# Substitutions in an antibody Fv against a GyrI-like protein

The target was a GyrI-like small molecule binding domain-containing protein from a Clostridiales bacterium.

Target sequence: MAKKKNPPAHPKVRFVSIAERLSVQTLHIGPYSEETENIKNLHRFAEIEGYSLIGKHHEIYLSDARKTAPGKLRTIIRQPVEKA

Starting Fv, numbered sequentially along each chain: VH: QVQLVQSGAEVKKPGASVKVSCKASGYSFTIYGVHWVRQAPGQGLEWMGTILPVDGYTNYAQKFQGRVSMTRDTSTSTVYMELSSLRYEDTAVYYCARELLIPLDEGKYMNLDALDYWGQGTLVTVSS VL: QSVLTQPASVSGSPGQSITISCTGTSSDVGRLDSVSWYQQHPGKAPKLMIYEVSKRPSGVSSRFSGSKSGNTASLTISGLQAEDEADYYCFSPANEDTDVFGGGTKLTVL

Predicted starting complex, target first:
Amino acid sequence: MAKKKNPPAHPKVRFVSIAERLSVQTLHIGPYSEETENIKNLHRFAEIEGYSLIGKHHEIYLSDARKTAPGKLRTIIRQPVEKA
Amino acid sequence: QVQLVQSGAEVKKPGASVKVSCKASGYSFTIYGVHWVRQAPGQGLEWMGTILPVDGYTNYAQKFQGRVSMTRDTSTSTVYMELSSLRYEDTAVYYCARELLIPLDEGKYMNLDALDYWGQGTLVTVSS
Amino acid sequence: QSVLTQPASVSGSPGQSITISCTGTSSDVGRLDSVSWYQQHPGKAPKLMIYEVSKRPSGVSSRFSGSKSGNTASLTISGLQAEDEADYYCFSPANEDTDVFGGGTKLTVL
């Protein structure tokens, strides 16, 4: 974030760009508590394809859990990677 | 820069169908939901439905169930809205609009039912 | 007829503050916790002014603010300017993963 005359309030909290990086990705449909197997499978896929993981995976919620039934929740799980 | 560029104006007869396209650029197409909204001449905004480009999942307003179909093509970053069995009252400007994405926590983001970027609109005229 | 009711029109003079209301008239719209507001000038696409009741997107003047109380959300425009003359719509999630717009309010700056 470029510096300003007036310091912004926590730019990471208010304004975040999702940087385009090489990633592996999957769509999880269902309760958040059932994501663990999809995350493991995603990481295994990257490993088998000869990639190393960069940092933490990201979760992008396409449904609002306050309003959408758990079985209909859609969440993108996206893991940045690089060639091993 | 984010852009949503829609197809050009259409003139259709009653009973026909129309398919409007909305090409997205300047952002990661599959992580944002897209809404379709129309506006008849001199009238307010009317929500038609939502499509999730990641898997093509849709939700439609009850009024349009059975007449509307929303699709996407991830290879061209384009969403489509098709409205069938057109009537005179379907004369309107049709907009596509993208969901706002906000951060919640480190590495966690959420699409909101708030529409931060809009296409330019497509006039569809239903006339004999 | 929308399940979100807005006044058909409001007016104010330059420099004044005005408030546009958006009232839920059906259980389908809940408590209006996720209301957004849009400004539309004639012949133009709508512009997002407020989301999540009270938050402003980057590039929207701090003269625009939002709030809610009970089943009513409000958009307040302070320091009214001629360019604020436009139509304003509230927008909210409804039941079953659907959404709804309010009927719209024409703001006239006199």

All structures and binding outcomes here were computed, and none were measured.

## 1. Heavy Y57->H + heavy P103->A

Heavy Y57 lay against target R74, and heavy P103 against target V16. The binder bearing both substitutions was predicted to stick about as well as the starting design, which remained the running best. Both contacts survived, and heavy A103 added a backbone hydrogen bond to target R14, perhaps offset by losses elsewhere.

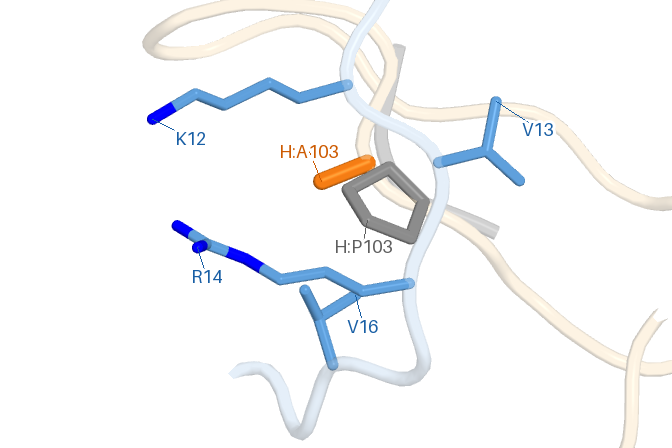
Heavy P103->A with target K12, V13, R14 and V16, showing the old side chain in gray, the new in orange and the target in blue. In every panel, a dashed line is a polar contact in that particular model; the text follows the consensus of the predictions, so the two can differ.

## 2. Heavy Y57->H + light S34->M

Heavy Y57 touched target R74, while light S34 only grazed target R66. With these substitutions, the modelled complex seemed more tightly bound, and the variant became the running best.

The histidine kept the old contact, and the methionine reached target D64, R66 and K67. Heavy D113 also gained a salt bridge to target K67. Fuller coverage of this target loop may have helped, though neither substitution was tested alone.

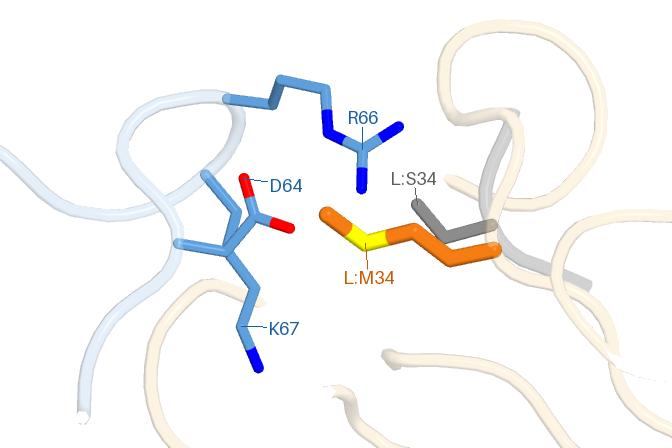
Light S34->M with target D64, R66 and K67.

## 3. Light M34->Y + light E96->Y

Light M34 spanned target D64, R66 and K67, while light E96 formed a salt bridge with target K72 and bonded to the backbone of target A69. As I read the prediction, the pair was a loss for binding.

Light Y34 hydrogen-bonded to target R66 but left its neighbors, and light Y96 found no lasting partner. Thinner loop coverage, the missing charge or both could explain it.

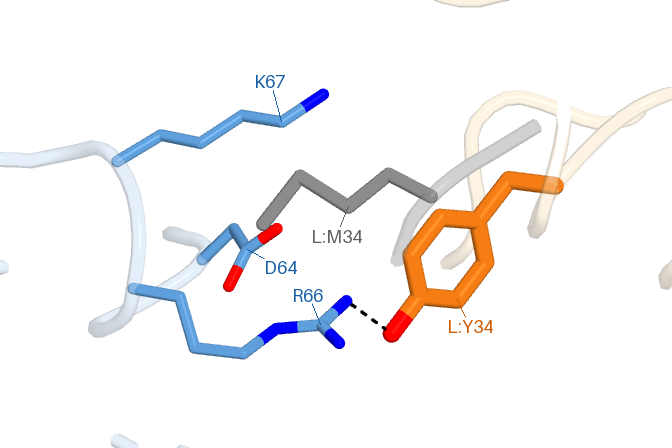
Light M34->Y with target D64, R66 and K67.

## 4. Heavy Y27->R + heavy D55->T

Heavy Y27 brushed target E20, while heavy D55 touched target L27 and formed a salt bridge with target R74. The complex was predicted to be far looser than with the running best. Its arrangement was too uncertain to assign contacts, but removing the arginine's acidic partner was a plausible cause.

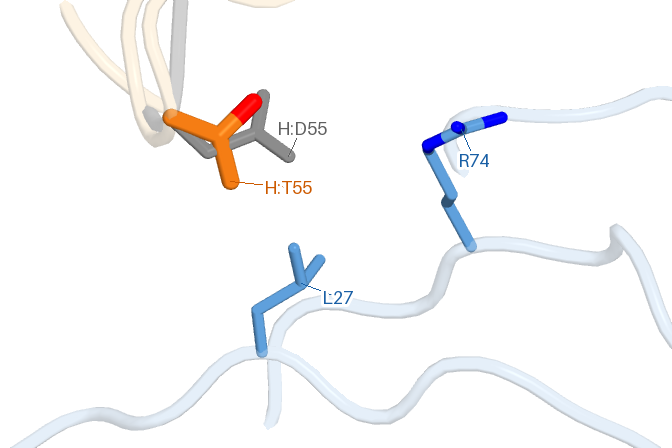
Heavy D55->T with target L27 and R74.

## 5. Heavy F29->N + heavy D105->K

Neither original residue touched the target consistently. The binder bearing these substitutions was expected to stick about as well as the running best, and they were not kept. The replacements also stayed clear of the target, which probably explains why even a charge reversal mattered little.

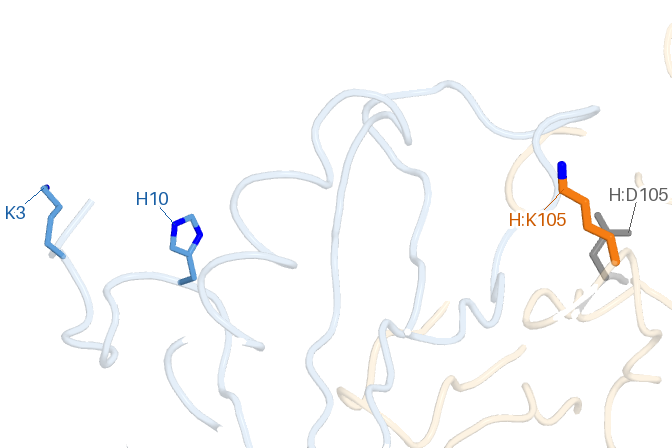
Heavy D105->K with target K3 and H10.

## 6. Heavy Y32->H + heavy H57->Y

Heavy Y32 skimmed target V16, and heavy H57 rested against target R74. With this pair, the computed complex seemed about as tightly bound, so the running best stood. Heavy H32 made no regular contact, while the restored tyrosine still met target R74, suggesting that either ring could serve there.

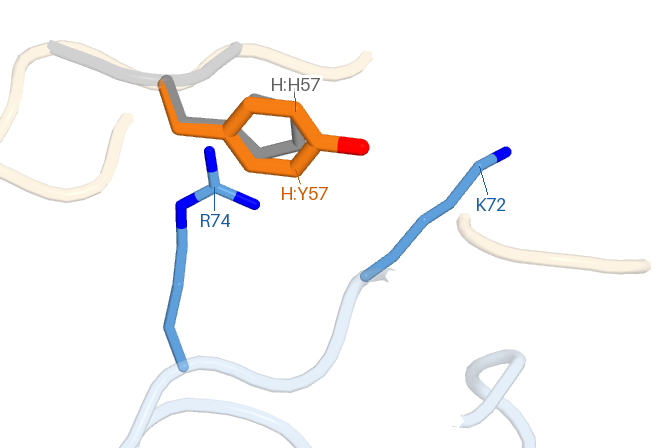
Heavy H57->Y with target K72 and R74, the old binder overlaid on the new pose.

## 7. Heavy V54->Y + heavy L112->R

Heavy V54 sat against target L27 and I76, and heavy L112 lightly touched target D64 and R66. The way I see it, this was a predicted loss for binding.

The tyrosine kept the hydrophobic contacts and added target Q25. The arginine formed a salt bridge with target D64 but approached the positively charged target R66. Repulsion or added bulk may have outweighed the gains.

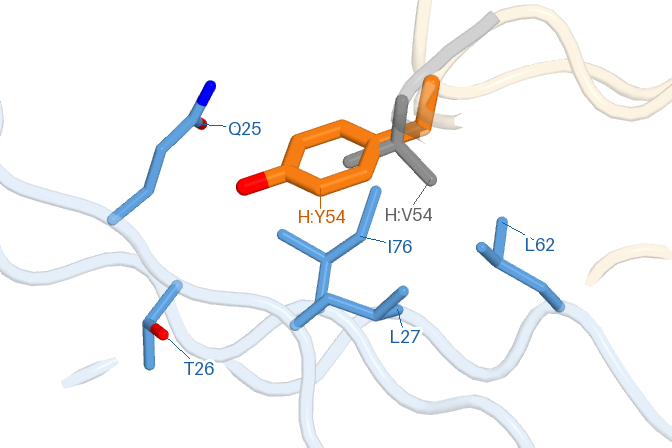
Heavy V54->Y with target Q25, T26, L27, L62 and I76.

## 8. Heavy P103->Q + light R31->E

Heavy P103 grazed target R14, and light R31 hydrogen-bonded to the backbone of target R66. The predicted complex was likely no tighter or looser than with the running best, which stayed in place. The glutamine only brushed target V16 and the glutamate lost the bond, so both positions seemed peripheral.

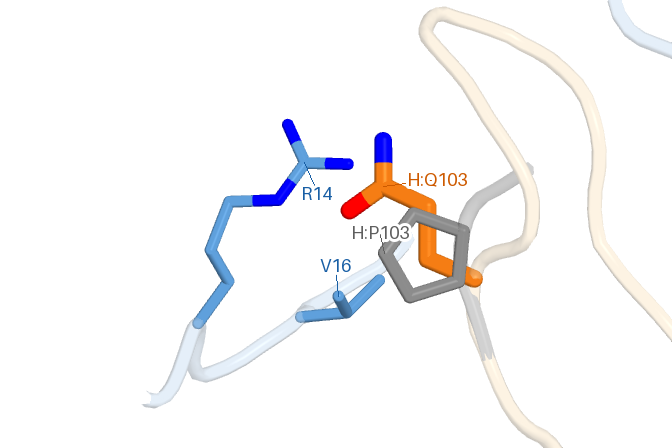
Heavy P103->Q with target R14 and V16.

## 9. Heavy I31->D + heavy Y109->L

Heavy I31 touched target I76. Heavy Y109 lay against target I18 and I60, pairing its backbone with target E59 and Y61. The binder bearing both substitutions was predicted to stick better and became the running best.

Heavy D31 met target I60 and formed a salt bridge with target R78. Heavy L109 preserved the backbone pairing and the contact with target I60, while the side chain of heavy N111 gained a hydrogen bond to the backbone of target Y61. Together, the substitutions probably added polar attraction without disturbing the grip on this strand.

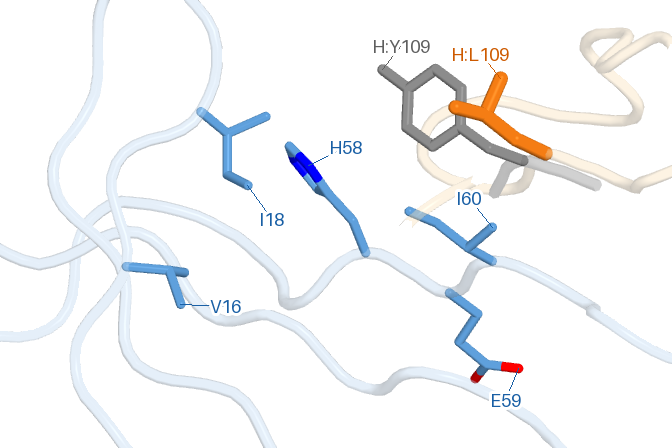
Heavy Y109->L with target V16, I18, H58, E59 and I60.

## 10. Heavy D55->A + heavy N111->K

Heavy D55 engaged target L27 and R74. Heavy N111 touched target L62 and bonded to the backbone of target Y61 through both backbone and side chain. With these substitutions, the modelled complex seemed far more loosely bound.

No reliable arrangement emerged. Deleting a salt bridge and putting a long, charged residue against the strand could each have contributed.

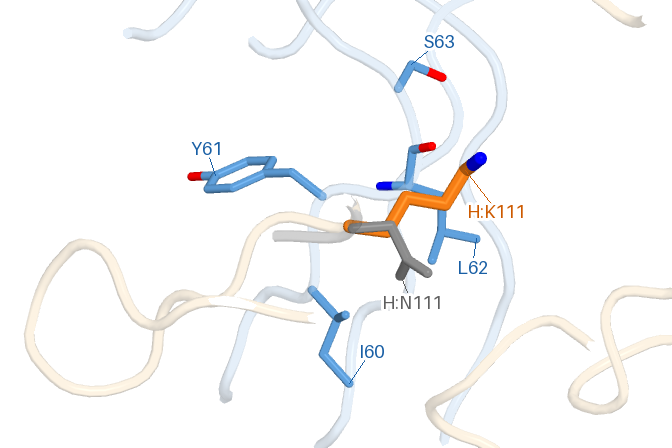
Heavy N111->K with target I60, Y61, L62 and S63.

## 11. Heavy M110->Y + heavy N111->V

Heavy M110 leaned on target Y61, whose backbone heavy N111 held. To my eye, the prediction showed a loss for binding.

The tyrosine still touched target Y61, though heavy L104 no longer did. The valine kept the backbone pairing but could not replace asparagine's side-chain hydrogen bond, a likely part of the cost.

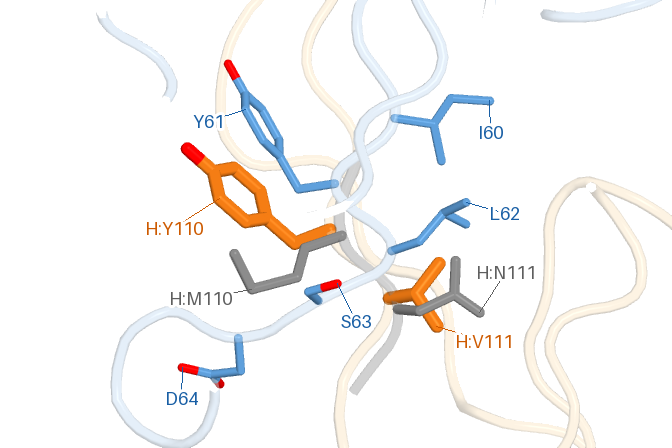
Heavy M110->Y + heavy N111->V with target I60, Y61, L62, S63 and D64.

## 12. Heavy D55->N + light D33->A

Heavy D55 paired with target R74, and light D33 had a backbone hydrogen bond to target R66. The complex was expected to be far looser than with the running best, and the binder could not be placed with any certainty.

Asparagine has roughly aspartate's shape without its charge, so the salt bridge again looked important, although the light-chain substitution could share the blame.

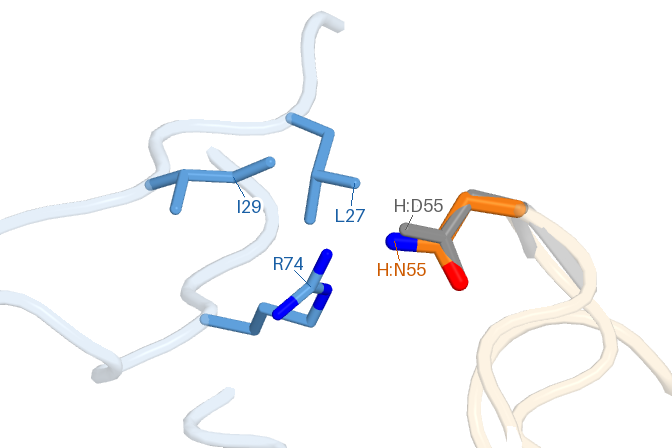
Heavy D55->N with target L27, I29 and R74, the variant overlaid on the earlier design's pose.

## 13. Heavy L109->Y + heavy N111->I

Heavy L109 and N111 ran along the target strand from E59 to L62. The binder bearing these substitutions was predicted to stick worse than the running best.

Both replacements kept their backbone bonds. Like valine, however, isoleucine is branched near the backbone and has no side-chain hydrogen bond to offer target Y61. That may have hurt, as might the returning tyrosine.

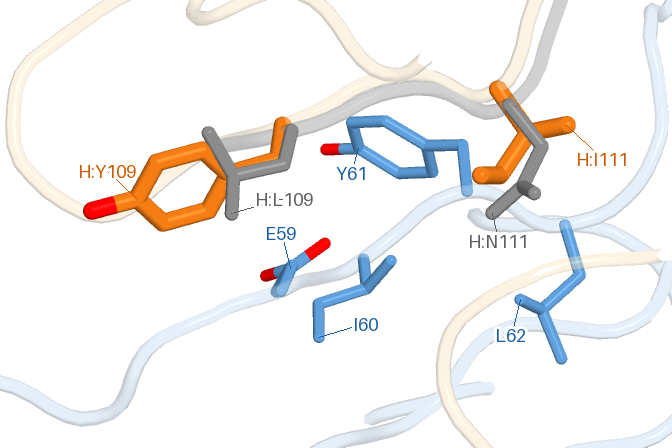
Heavy L109->Y + heavy N111->I with target E59, I60, Y61 and L62.

## 14. Heavy L109->M + heavy N111->R

Besides pairing with the strand, heavy L109 touched target I60 and heavy N111 touched target L62. With this pair, the computed complex seemed far more loosely bound.

The methionine reproduced leucine's contacts, while the arginine's side chain bonded to the backbone of target L62 instead of Y61. Heavy L52 and V54 both lost contacts, so the bulkier residue may have disturbed the neighboring CDR-H2 loop.

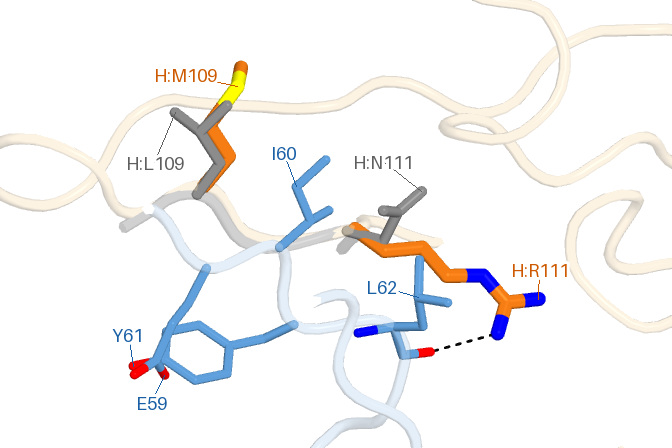
Heavy L109->M + heavy N111->R with target E59, I60, Y61 and L62.

## 15. Heavy V54->F + light M34->V

Heavy V54 nestled among target L27, L62 and I76, and light M34 covered target D64, R66 and K67. I read this as a predicted non-event for binding, and neither substitution was kept.

The phenylalanine traded target L62 for Q25 and T26, while the valine only skimmed the loop. A gain may have cancelled a loss, or both changes may have been tolerated.

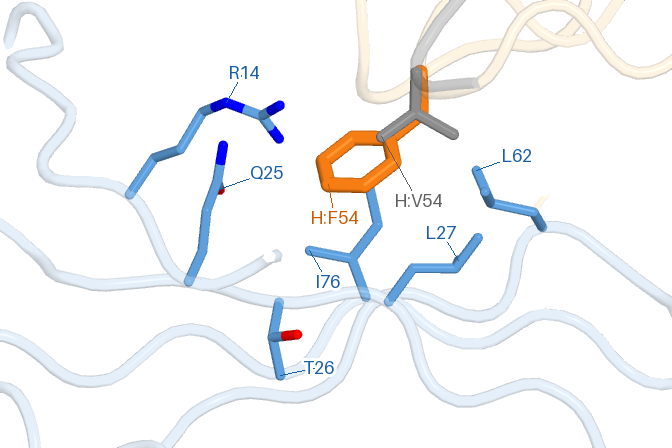
Heavy V54->F with target R14, Q25, T26, L27, L62 and I76.

## 16. Heavy M110->Q + heavy D113->N

Heavy M110 touched target Y61, and heavy D113 formed a salt bridge with target K67. The complex was predicted to be tighter than with the running best, and both substitutions were carried forward.

The glutamine stayed against target Y61 and added a hydrogen bond to the backbone of target S63. Light E96 also regained contacts with target A69 and K72. These gains may have outweighed the salt bridge that heavy N113 gave up.

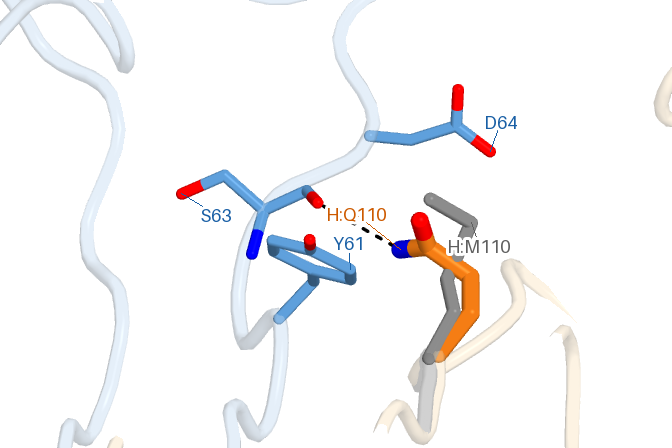
Heavy M110->Q with target Y61, S63 and D64.

## 17. Heavy G33->N + heavy P103->A

Neither original residue had a steady target partner in the running best. The binder bearing this pair was predicted to stick about equally well, and the pair was dropped.

Heavy N33 bonded to the backbone of target L62, and heavy A103 remained unengaged. Heavy H57 lost a hydrogen bond to target R74, possibly evening things out.

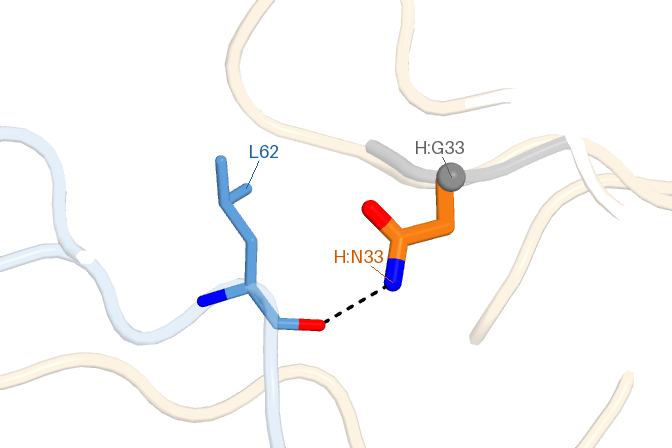
Heavy G33->N with target L62.

## What the target wants

The overall best was variant 16, predicted to bind far better than the start through a confidently modelled interface. It carried heavy I31->D + heavy Y57->H + heavy Y109->L + heavy M110->Q + heavy D113->N + light S34->M.

Final sequence: VH: QVQLVQSGAEVKKPGASVKVSCKASGYSFTDYGVHWVRQAPGQGLEWMGTILPVDGHTNYAQKFQGRVSMTRDTSTSTVYMELSSLRYEDTAVYYCARELLIPLDEGKLQNLNALDYWGQGTLVTVSS VL: QSVLTQPASVSGSPGQSITISCTGTSSDVGRLDMVSWYQQHPGKAPKLMIYEVSKRPSGVSSRFSGSKSGNTASLTISGLQAEDEADYYCFSPANEDTDVFGGGTKLTVL

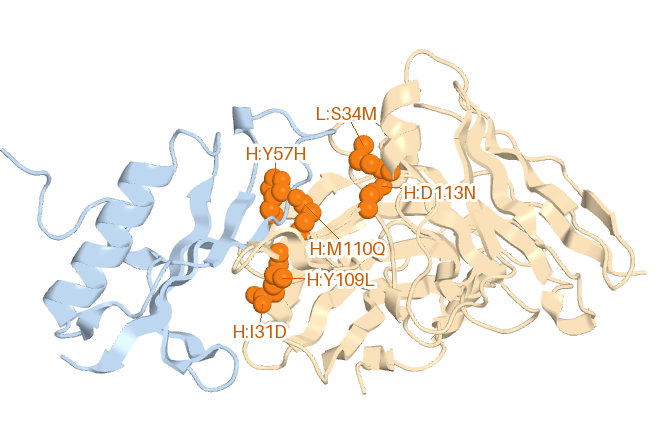
The final complex, with the target pale blue, the binder pale orange and side chains that differ from the start as orange spheres.

The predictions favored a CDR-H3 that paired with the target strand at E59 and Y61 through the backbones of heavy positions 107, 109 and 111. The best combination put leucine at heavy 109 against target I60, with glutamine at heavy 110 and asparagine at heavy 111 bonding to the target's backbone. Nearby, hydrophobic residues at heavy 52 and 54 covered target L27, L62 and I76.

Around that core, the favored designs met basic residues with acids: heavy D55 for target R74, heavy D31 for target R78 and light E96 for target K72. Methionine at light 34 suited the target loop around R66, histidine or tyrosine served at heavy 57, and heavy 103 and 105 tolerated change.

Because substitutions came in pairs, these individual roles remain inferences. The clearest warnings were against replacing heavy D55, even with asparagine, and against branched hydrophobic or long basic residues at heavy 111. Every variant that did either was predicted to bind more weakly.